# Fitting a helical minibinder to ADP-ribose pyrophosphatase

A histidine sits in a loop of ADP-ribose pyrophosphatase from Paenibacillus, close to a cluster of glutamates. Able to pack against a side chain or hydrogen-bond to it, this residue is the landmark of the site facing our 90-residue binder.

Target sequence: MIKEEQPHKYHVLARGVILTDNHLLVAHCIGMDNTFLPGGHVEFHESIRTSLYREINEELGLISEVGPYIGAVEAEHEDEGTYHQEINHIFITKLENADYRKNPESKESHLEFYWIPINEMDRHNLLPQPMRKIIENYINDVEGPFFESTFEEV

Starting binder: QDRRNRLSNYMQFQSLRRLLKRMRRQLERRGLDPDDEDVQLRAFARLLERLERRAGGERSRTARALRRILRVLRRRRRRRSSSSRRRRRQ

In silico complex, binder last:
């Protein structure tokens, strides 16, 4: 049973959808079972776009172009008795000289980055799961912006 | 139950990732190269020790995740060192 006084935090995250030749760039933390989009926490005194640009540079050592906003995914989790909720703001993002046959080198030794075919997001366990629907909608020219959530019955 | 466990693993990674980003910034402020593998591994090991010393920290999901990461990274480093030694002896 979850108590009303449970510690809780809220996170604002920026994520990049990086596509080339029907391939999506994903991040993977070594030793974990899932992938996720490149990016990370929005910092105070930075715009969300600037935070995404900075995170990609920190992770990959690459210059990116943060393009159109396509939507958001909210998600929740519990970590060591603390309840966490997050909102992921998602932007189409371009990397210079992207080639799906050559995975970018990670600047962070615990992370790997690799290209996956866009029809294999389930196989590579891309999380949060509603992220997959947003990406599919974008690829199929569904009119946005999109909002998806891991919460039930809304 | 399976959904909760999978979501929990994902979220432990996000918390750990933020902690590792702070660690990298601290290394930079101290004039250390955060891209140097030896610097990184020592910093990860110190962080793990700190997490494990906290009350209940040995069982913490964050400590378990970091321990797993360290195990993989140390194994990869040992393979590279072993390979380098063999080439010099040949």
């Amino acid at each position: 049973m979850i108590k009303e006084e449970q510690p809780h935090k809220y996170h604002v995250l920026a994520r990049g959808v990086i596509l080339t030749d029907n391939h999506l760039l994903v991040a993977h933390c070594i030793g974990m079972d899932n992938t996720f989009l490149p990016g990370g926490h929005v910092e105070f005194h930075e715009s969300i776009r600037t935070s995404l640009y900075r995170e990609i540079n920190e992770e990959l050592g690459l210059i990116s172009e943060v393009g159109p906003y396509i939507g958001a995914v909210e998600a929740e989790h519990e970590d060591e008795g603390t309840y966490h909720q997050e909102i992921n703001h998602i932007f189409i993002t371009k990397l210079e000289n992207a080639d799906y046959r050559k995975n970018p080198e990670s600047k962070e030794s615990h992370l790997e980055f690799y290209w996956i075919p866009i029809n294999e997001m389930d196989r590579h366990n891309l999380l949060p799961q509603p992220m997959r629907k947003i990406i599919e909608n974008y690829i199929n020219d569904v009119e946005g912006p999109f909002f998806e959530s891991t919460f039930e019955e809304v | 139950q399976d959904r909760r466990n999978r979501l929990s693993n994902y979220m432990q990674f996000q918390s750990l990732r933020r902690l590792l980003k702070r660690m990298r910034r601290q290394l930079e402020r101290r004039g250390l190269d955060p891209d140097d593998e030896d610097v990184q591994l020592r910093a990860f090991a110190r962080l793990l020790e700190r997490l494990e010393r906290r009350a209940g920290g040995e069982r913490s999901r964050t400590a378990r995740a970091l321990r797993r990461i360290l195990r993989v990274l140390r194994r990869r480093r040992r393979r590279r060192s072993s390979s380098s030694r063999r080439r010099r002896r040949q």

All structures and changes in binding described here are computed, and none has been checked by measurement. Each step alters the baseline, the best design so far, and replacements always refer to the binder.

## The first helix and its neighbours

Step 1 combines Q14E, S15D and L20R. Gln14 grazes the target's Arg15, His41 and Glu86, Ser15 hydrogen-bonds to its Asp79, and Leu20 rests on the landmark, His110. The variant ranks far lower and yields no reliable pose. New negative charges near Asp79 and Glu86 may be repelled, though no single replacement can be blamed.

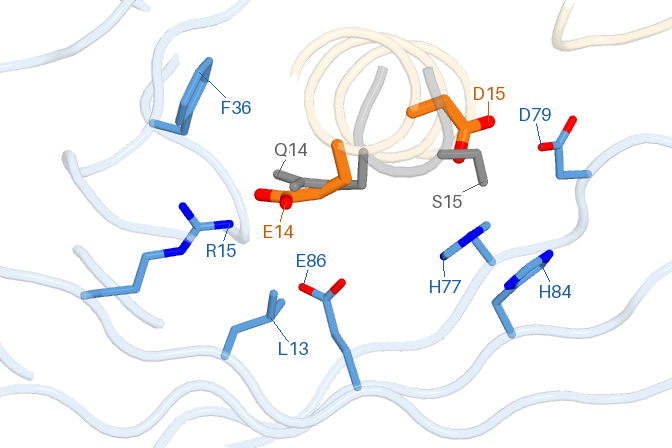
Q14E and S15D laid onto the earlier pose near the target's Arg15, Asp79 and Glu86, with old side chains gray, new ones orange and target residues blue. Only one of the repeated predictions is pictured each time, with dashes for its possible hydrogen bonds; the text counts only contacts that most of the models share.

Step 2 makes L7R, F44L and R61L. Leu7 lies against the target's Glu76 and His77, Phe44 brushes Ser109 and His110, and Arg61's backbone hydrogen-bonds to Glu80. The set is predicted to be neutral. Arg7 forms a salt bridge with the target's Glu78, while both new leucines make little contact, so gains and losses may cancel.

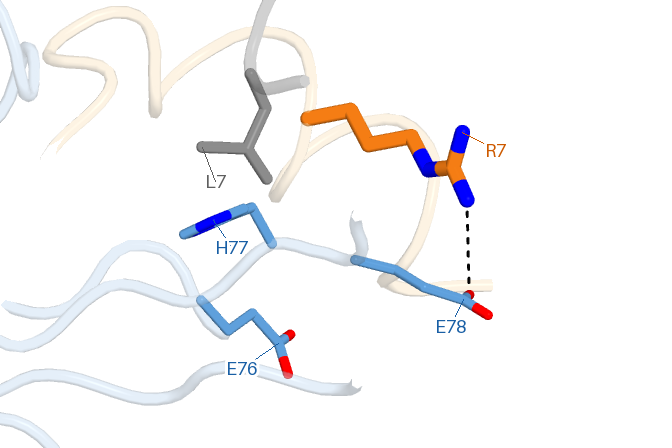
L7R beside the target's Glu76, His77 and Glu78.

Step 3, S15I, removes the hydroxyl that bonds to the target's Asp79. It is predicted to be tolerated. Ile15 leans on the target's His84 instead, suggesting that the hydrogen bond is replaceable.

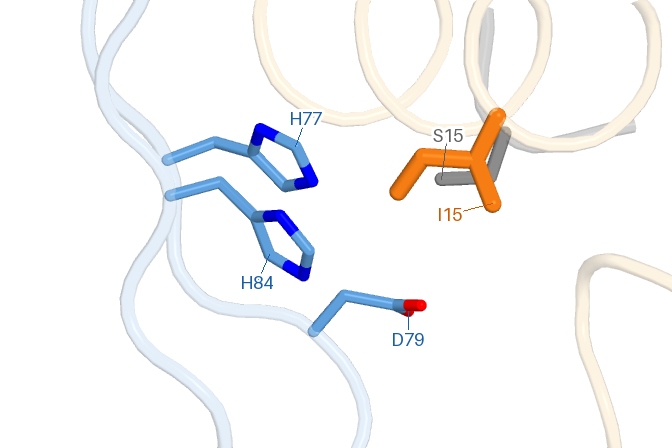
S15I with the target's His77, Asp79 and His84.

Step 4, R24N, shortens an arginine that lies along the target's Glu108 and hydrogen-bonds to the backbone of Lys107. The ranking hardly moves. Asn24 makes no lasting contact, so those interactions probably contribute little. The starting design remains the baseline.

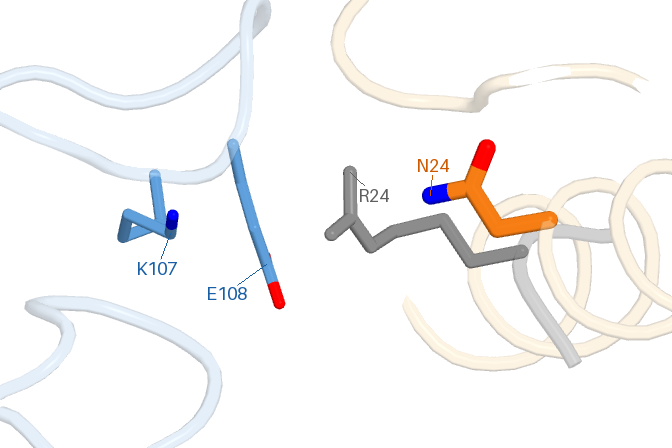
R24N near the target's Lys107 and Glu108.

## Between the glutamates and His110

Step 5 is R17Q. Arg17 forms salt bridges with the target's Glu55 and Glu59 and a hydrogen bond to the backbone of Gly39. The variant is predicted to bind much more tightly and becomes the baseline. Gln17 hydrogen-bonds to His110, and the binder's Ile69 and Leu73 now touch the target's Ile30. Perhaps burying a long, charged arginine costs more than its salt bridges repay, and the smaller, neutral amide lets the helices seat better.

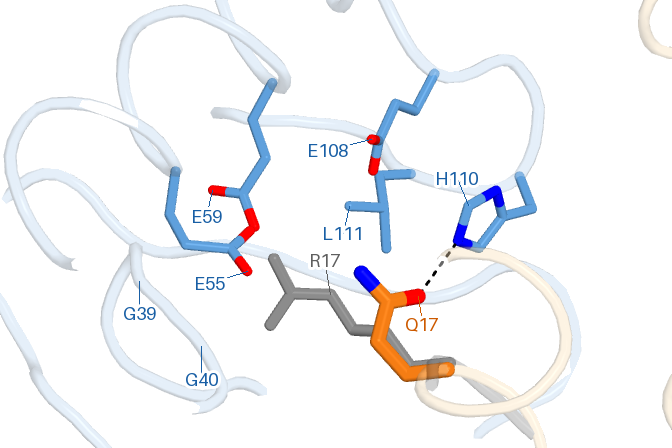
R17Q among the target's Gly39, Glu55, Glu59 and His110.

Step 6 brings M11N, L20Q and L73Q. Met11 packs against the target's His77, Leu20 against His110, and Leu73 against Ile30 and Ser109. This variant comes out behind in the prediction and is dropped. The new amides all hydrogen-bond to the target: Asn11 to the Glu78 backbone, Gln20 to Glu108, and Gln73 to the Ser109 backbone. Such bonds, which water could also supply, may not make up for the lost hydrophobic surface.

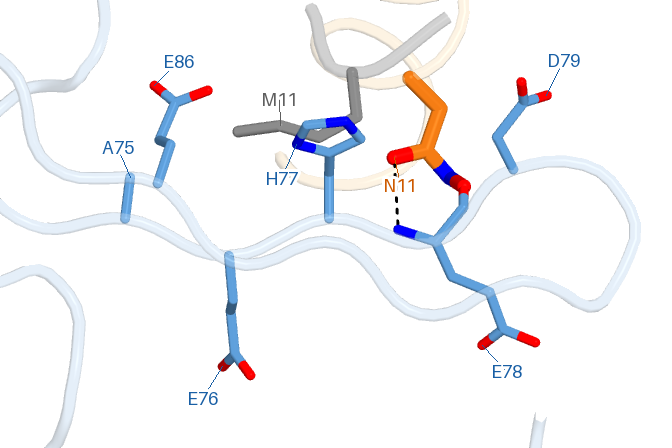
M11N beside the target's His77 and Glu78.

## A binder loop and the nonpolar patch

Step 7, E58P, changes a binder loop residue that has no steady hold on the target. It ranks lower and is left out. Pro58 makes no lasting contact either, and small shifts elsewhere do not clearly explain the result.

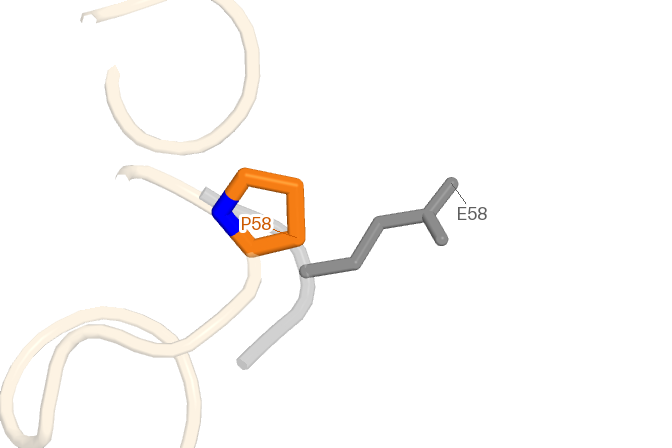
E58P, with no target residue close enough to draw.

Step 8 joins F13L, R18K and L20F. Phe13 sits on the target's Cys29, Phe36 and Leu111, Arg18 packs against and hydrogen-bonds to His41, and Leu20 covers His110. The combination is predicted to be severely damaging and is discarded. Leu13 no longer reaches Leu111, Lys18 keeps only the packing, and Phe20 stays on His110, while the binder's Gln17 loses its bond to that histidine. An underfilled nonpolar patch is one plausible cause, but the replacements cannot be separated.

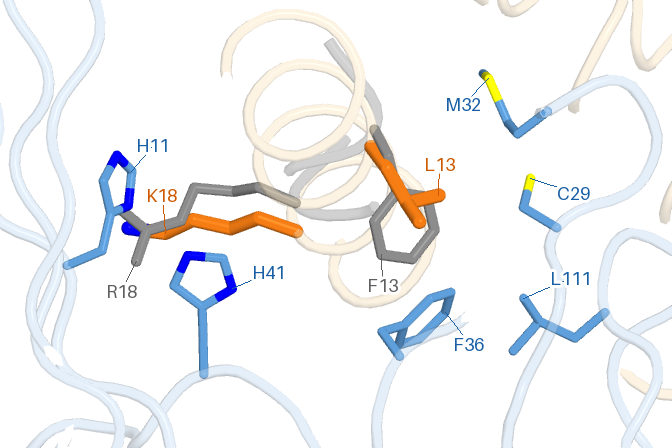
F13L and R18K with the target's Cys29, Phe36, His41 and Leu111.

## The binder's N-terminal end and third helix

Step 9, R6A, trims an arginine that only skims the target's Asp33 and Asn125. It is predicted to be beneficial and is carried forward. Ala6 also touches the target only lightly, but the binder's Leu7 regains His77, Ser8 bonds to Asp79, and Tyr10 bonds to Arg15. Some contacts elsewhere are lost. Removing a bulky side chain may let this end of the helix settle closer.

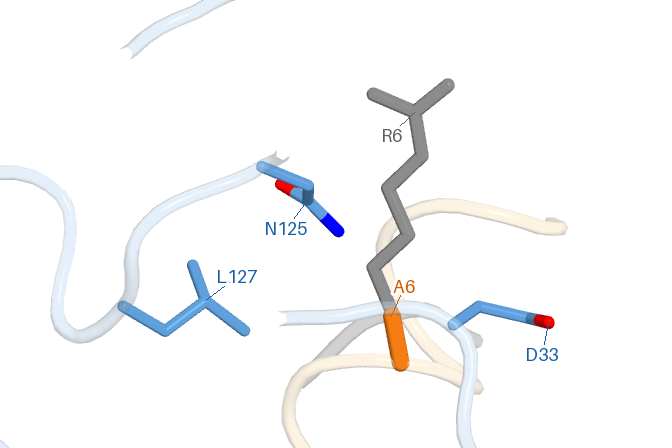
R6A near the target's Asp33, Asn125 and Leu127.

Step 10 introduces S8A, L41I and V72I. Ser8 touches the target's His77 and hydrogen-bonds to Asp79, Leu41 has no regular target partner, and Val72 meets Ile30. The trio comes out ahead in the prediction and forms the new baseline. Ala8 packs against His77 and Asp79, Ile41 stays off the target, and Ile72 keeps Ile30, which the binder's Ile69 now rejoins. Alanine's preference for helices or fuller coverage of Ile30 could help, though the credit belongs to the group.

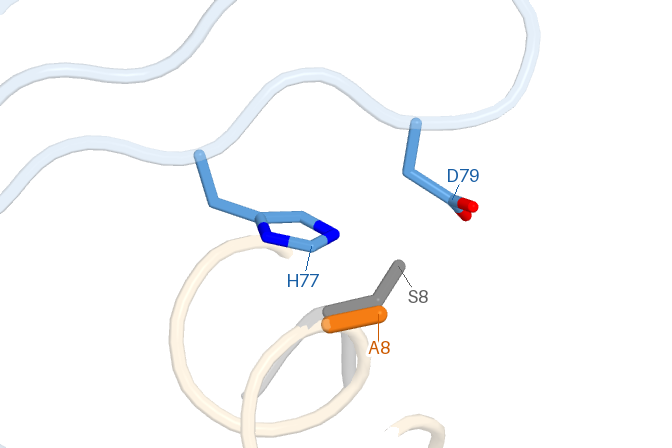
S8A against the target's His77 and Asp79.

Step 11, R79A, replaces a third-helix arginine that does not engage the target. The prediction is essentially unchanged, and the baseline stays. Ala79 is equally uninvolved, as expected for a position outside the interface.

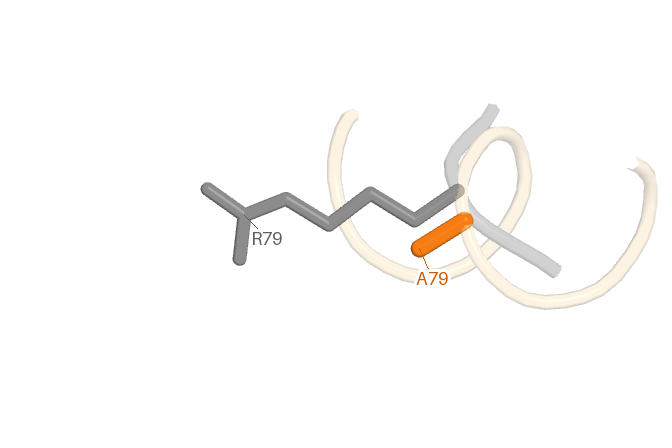
R79A, with no target residue within drawing range.

## Around His110 and Ile30

Step 12 tries R3P, S15Q and L20F. Arg3 makes no persistent contact, Ser15 now just grazes the target's Lys9, His11 and His84, and Leu20 still rests on His110. The set is predicted to be tolerated, without displacing the baseline. Pro3 and Gln15 add no contacts, while Phe20 spans the target's Glu108 and His110. A ring evidently can fit here, which hints that step 8's trouble lay with its other replacements.

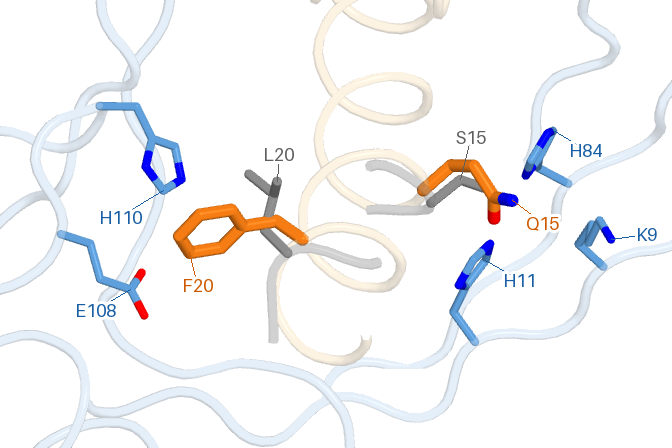
S15Q and L20F with the target's Lys9, His11, His84, Glu108 and His110.

Step 13 combines F13W, L73H and R76N. Phe13 nestles among the target's Cys29, Met32, Phe36 and Leu111, Leu73 contacts Ile30 and Ser109, and Arg76 pairs with Glu112. The variant is predicted to bind far more weakly and is set aside. No dependable pose emerges. Tryptophan may overfill the patch, but a more polar residue at 73 and the removal of Arg76's charge could matter too.

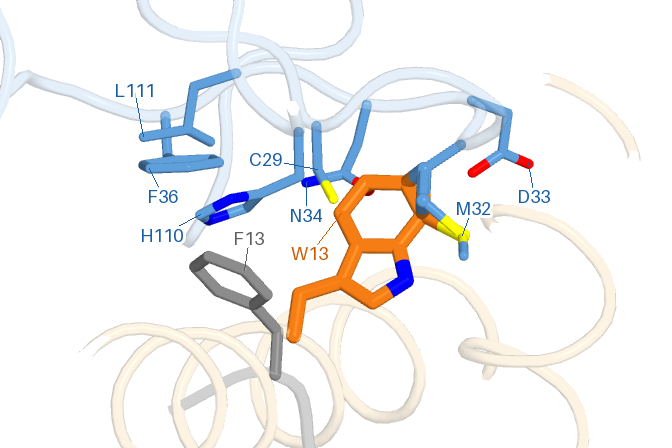
F13W among the target's Cys29, Met32, Phe36 and Leu111.

## The acidic cluster and the binder loop

Step 14, K21M, takes away a lysine that forms salt bridges with the target's Glu55, Glu58, Glu59 and Glu108. It is predicted to be neutral, so lysine stays. Met21 packs along Glu58 and Glu108, and the binder's Arg25 picks up a salt bridge to Glu55, which may compensate.

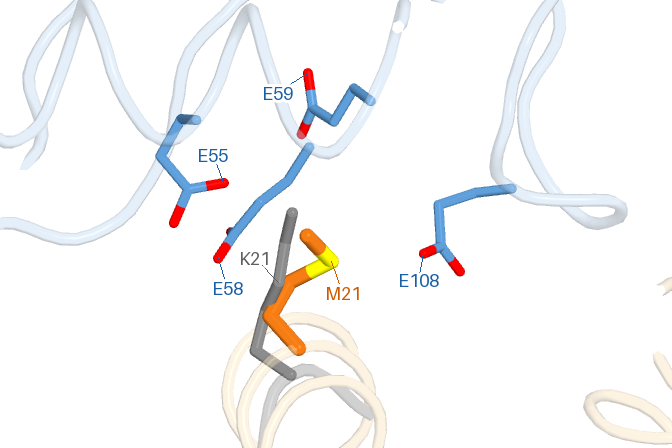
K21M facing the target's Glu55, Glu58, Glu59 and Glu108.

Step 15 repeats E58P on the current baseline, where the binder's Glu58 still lacks a steady target partner. This time it ranks about level and is not adopted. Pro58 again stays clear of the target, so its earlier penalty may reflect the surrounding sequence or variation in the prediction.

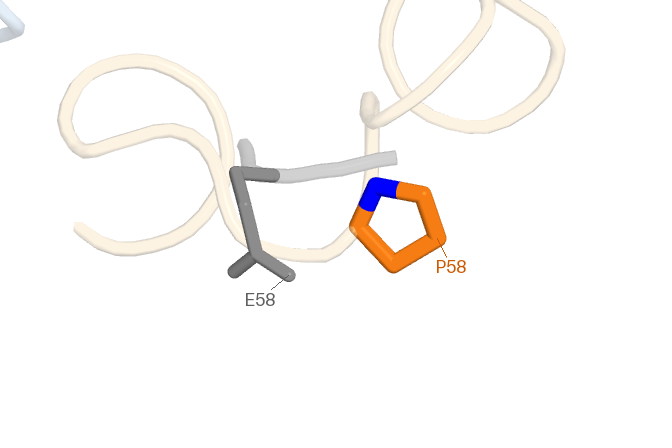
E58P, with the old binder laid onto the new pose and no target residue near enough to draw.

## The whole interface

The best design is the one from step 10, carrying R6A, S8A, R17Q, L41I and V72I. It is predicted to bind much more tightly than the start, with a confidently modelled interface.

Final binder: QDRRNALANYMQFQSLQRLLKRMRRQLERRGLDPDDEDVQIRAFARLLERLERRAGGERSRTARALRRILRILRRRRRRRSSSSRRRRRQ

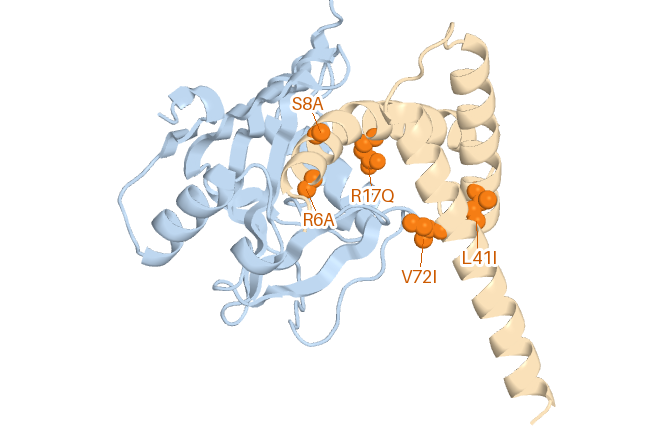
The final complex, with the target pale blue, the binder pale orange and side chains that differ from the start as orange spheres.

The predictions favor a first helix with neutral glutamine at 17, bonding to the target's His110 and Glu108, and small alanine at 6. Alanine also fits at 8. Phe13 fills the target's nonpolar patch, and both variants that resize it rank far lower, although each carries other replacements. The binder's Tyr10, never varied, bonds to the target's Arg15 and Glu86.

Hydrophobic side chains appear to suit position 11 against the target's His77 strand, position 20 on His110, and positions 69, 72 and 73 around Ile30. Positions 15, 21, 24 and 79 accept the changes tried singly there.

The predictions argue most clearly against arginine at 17 or 6. More tentatively, they disfavor acidic residues at 14 and 15 and polar substitutes for the hydrophobic contacts. Acidic as this site is, the modelled binding seems to depend more on fit than on salt bridges.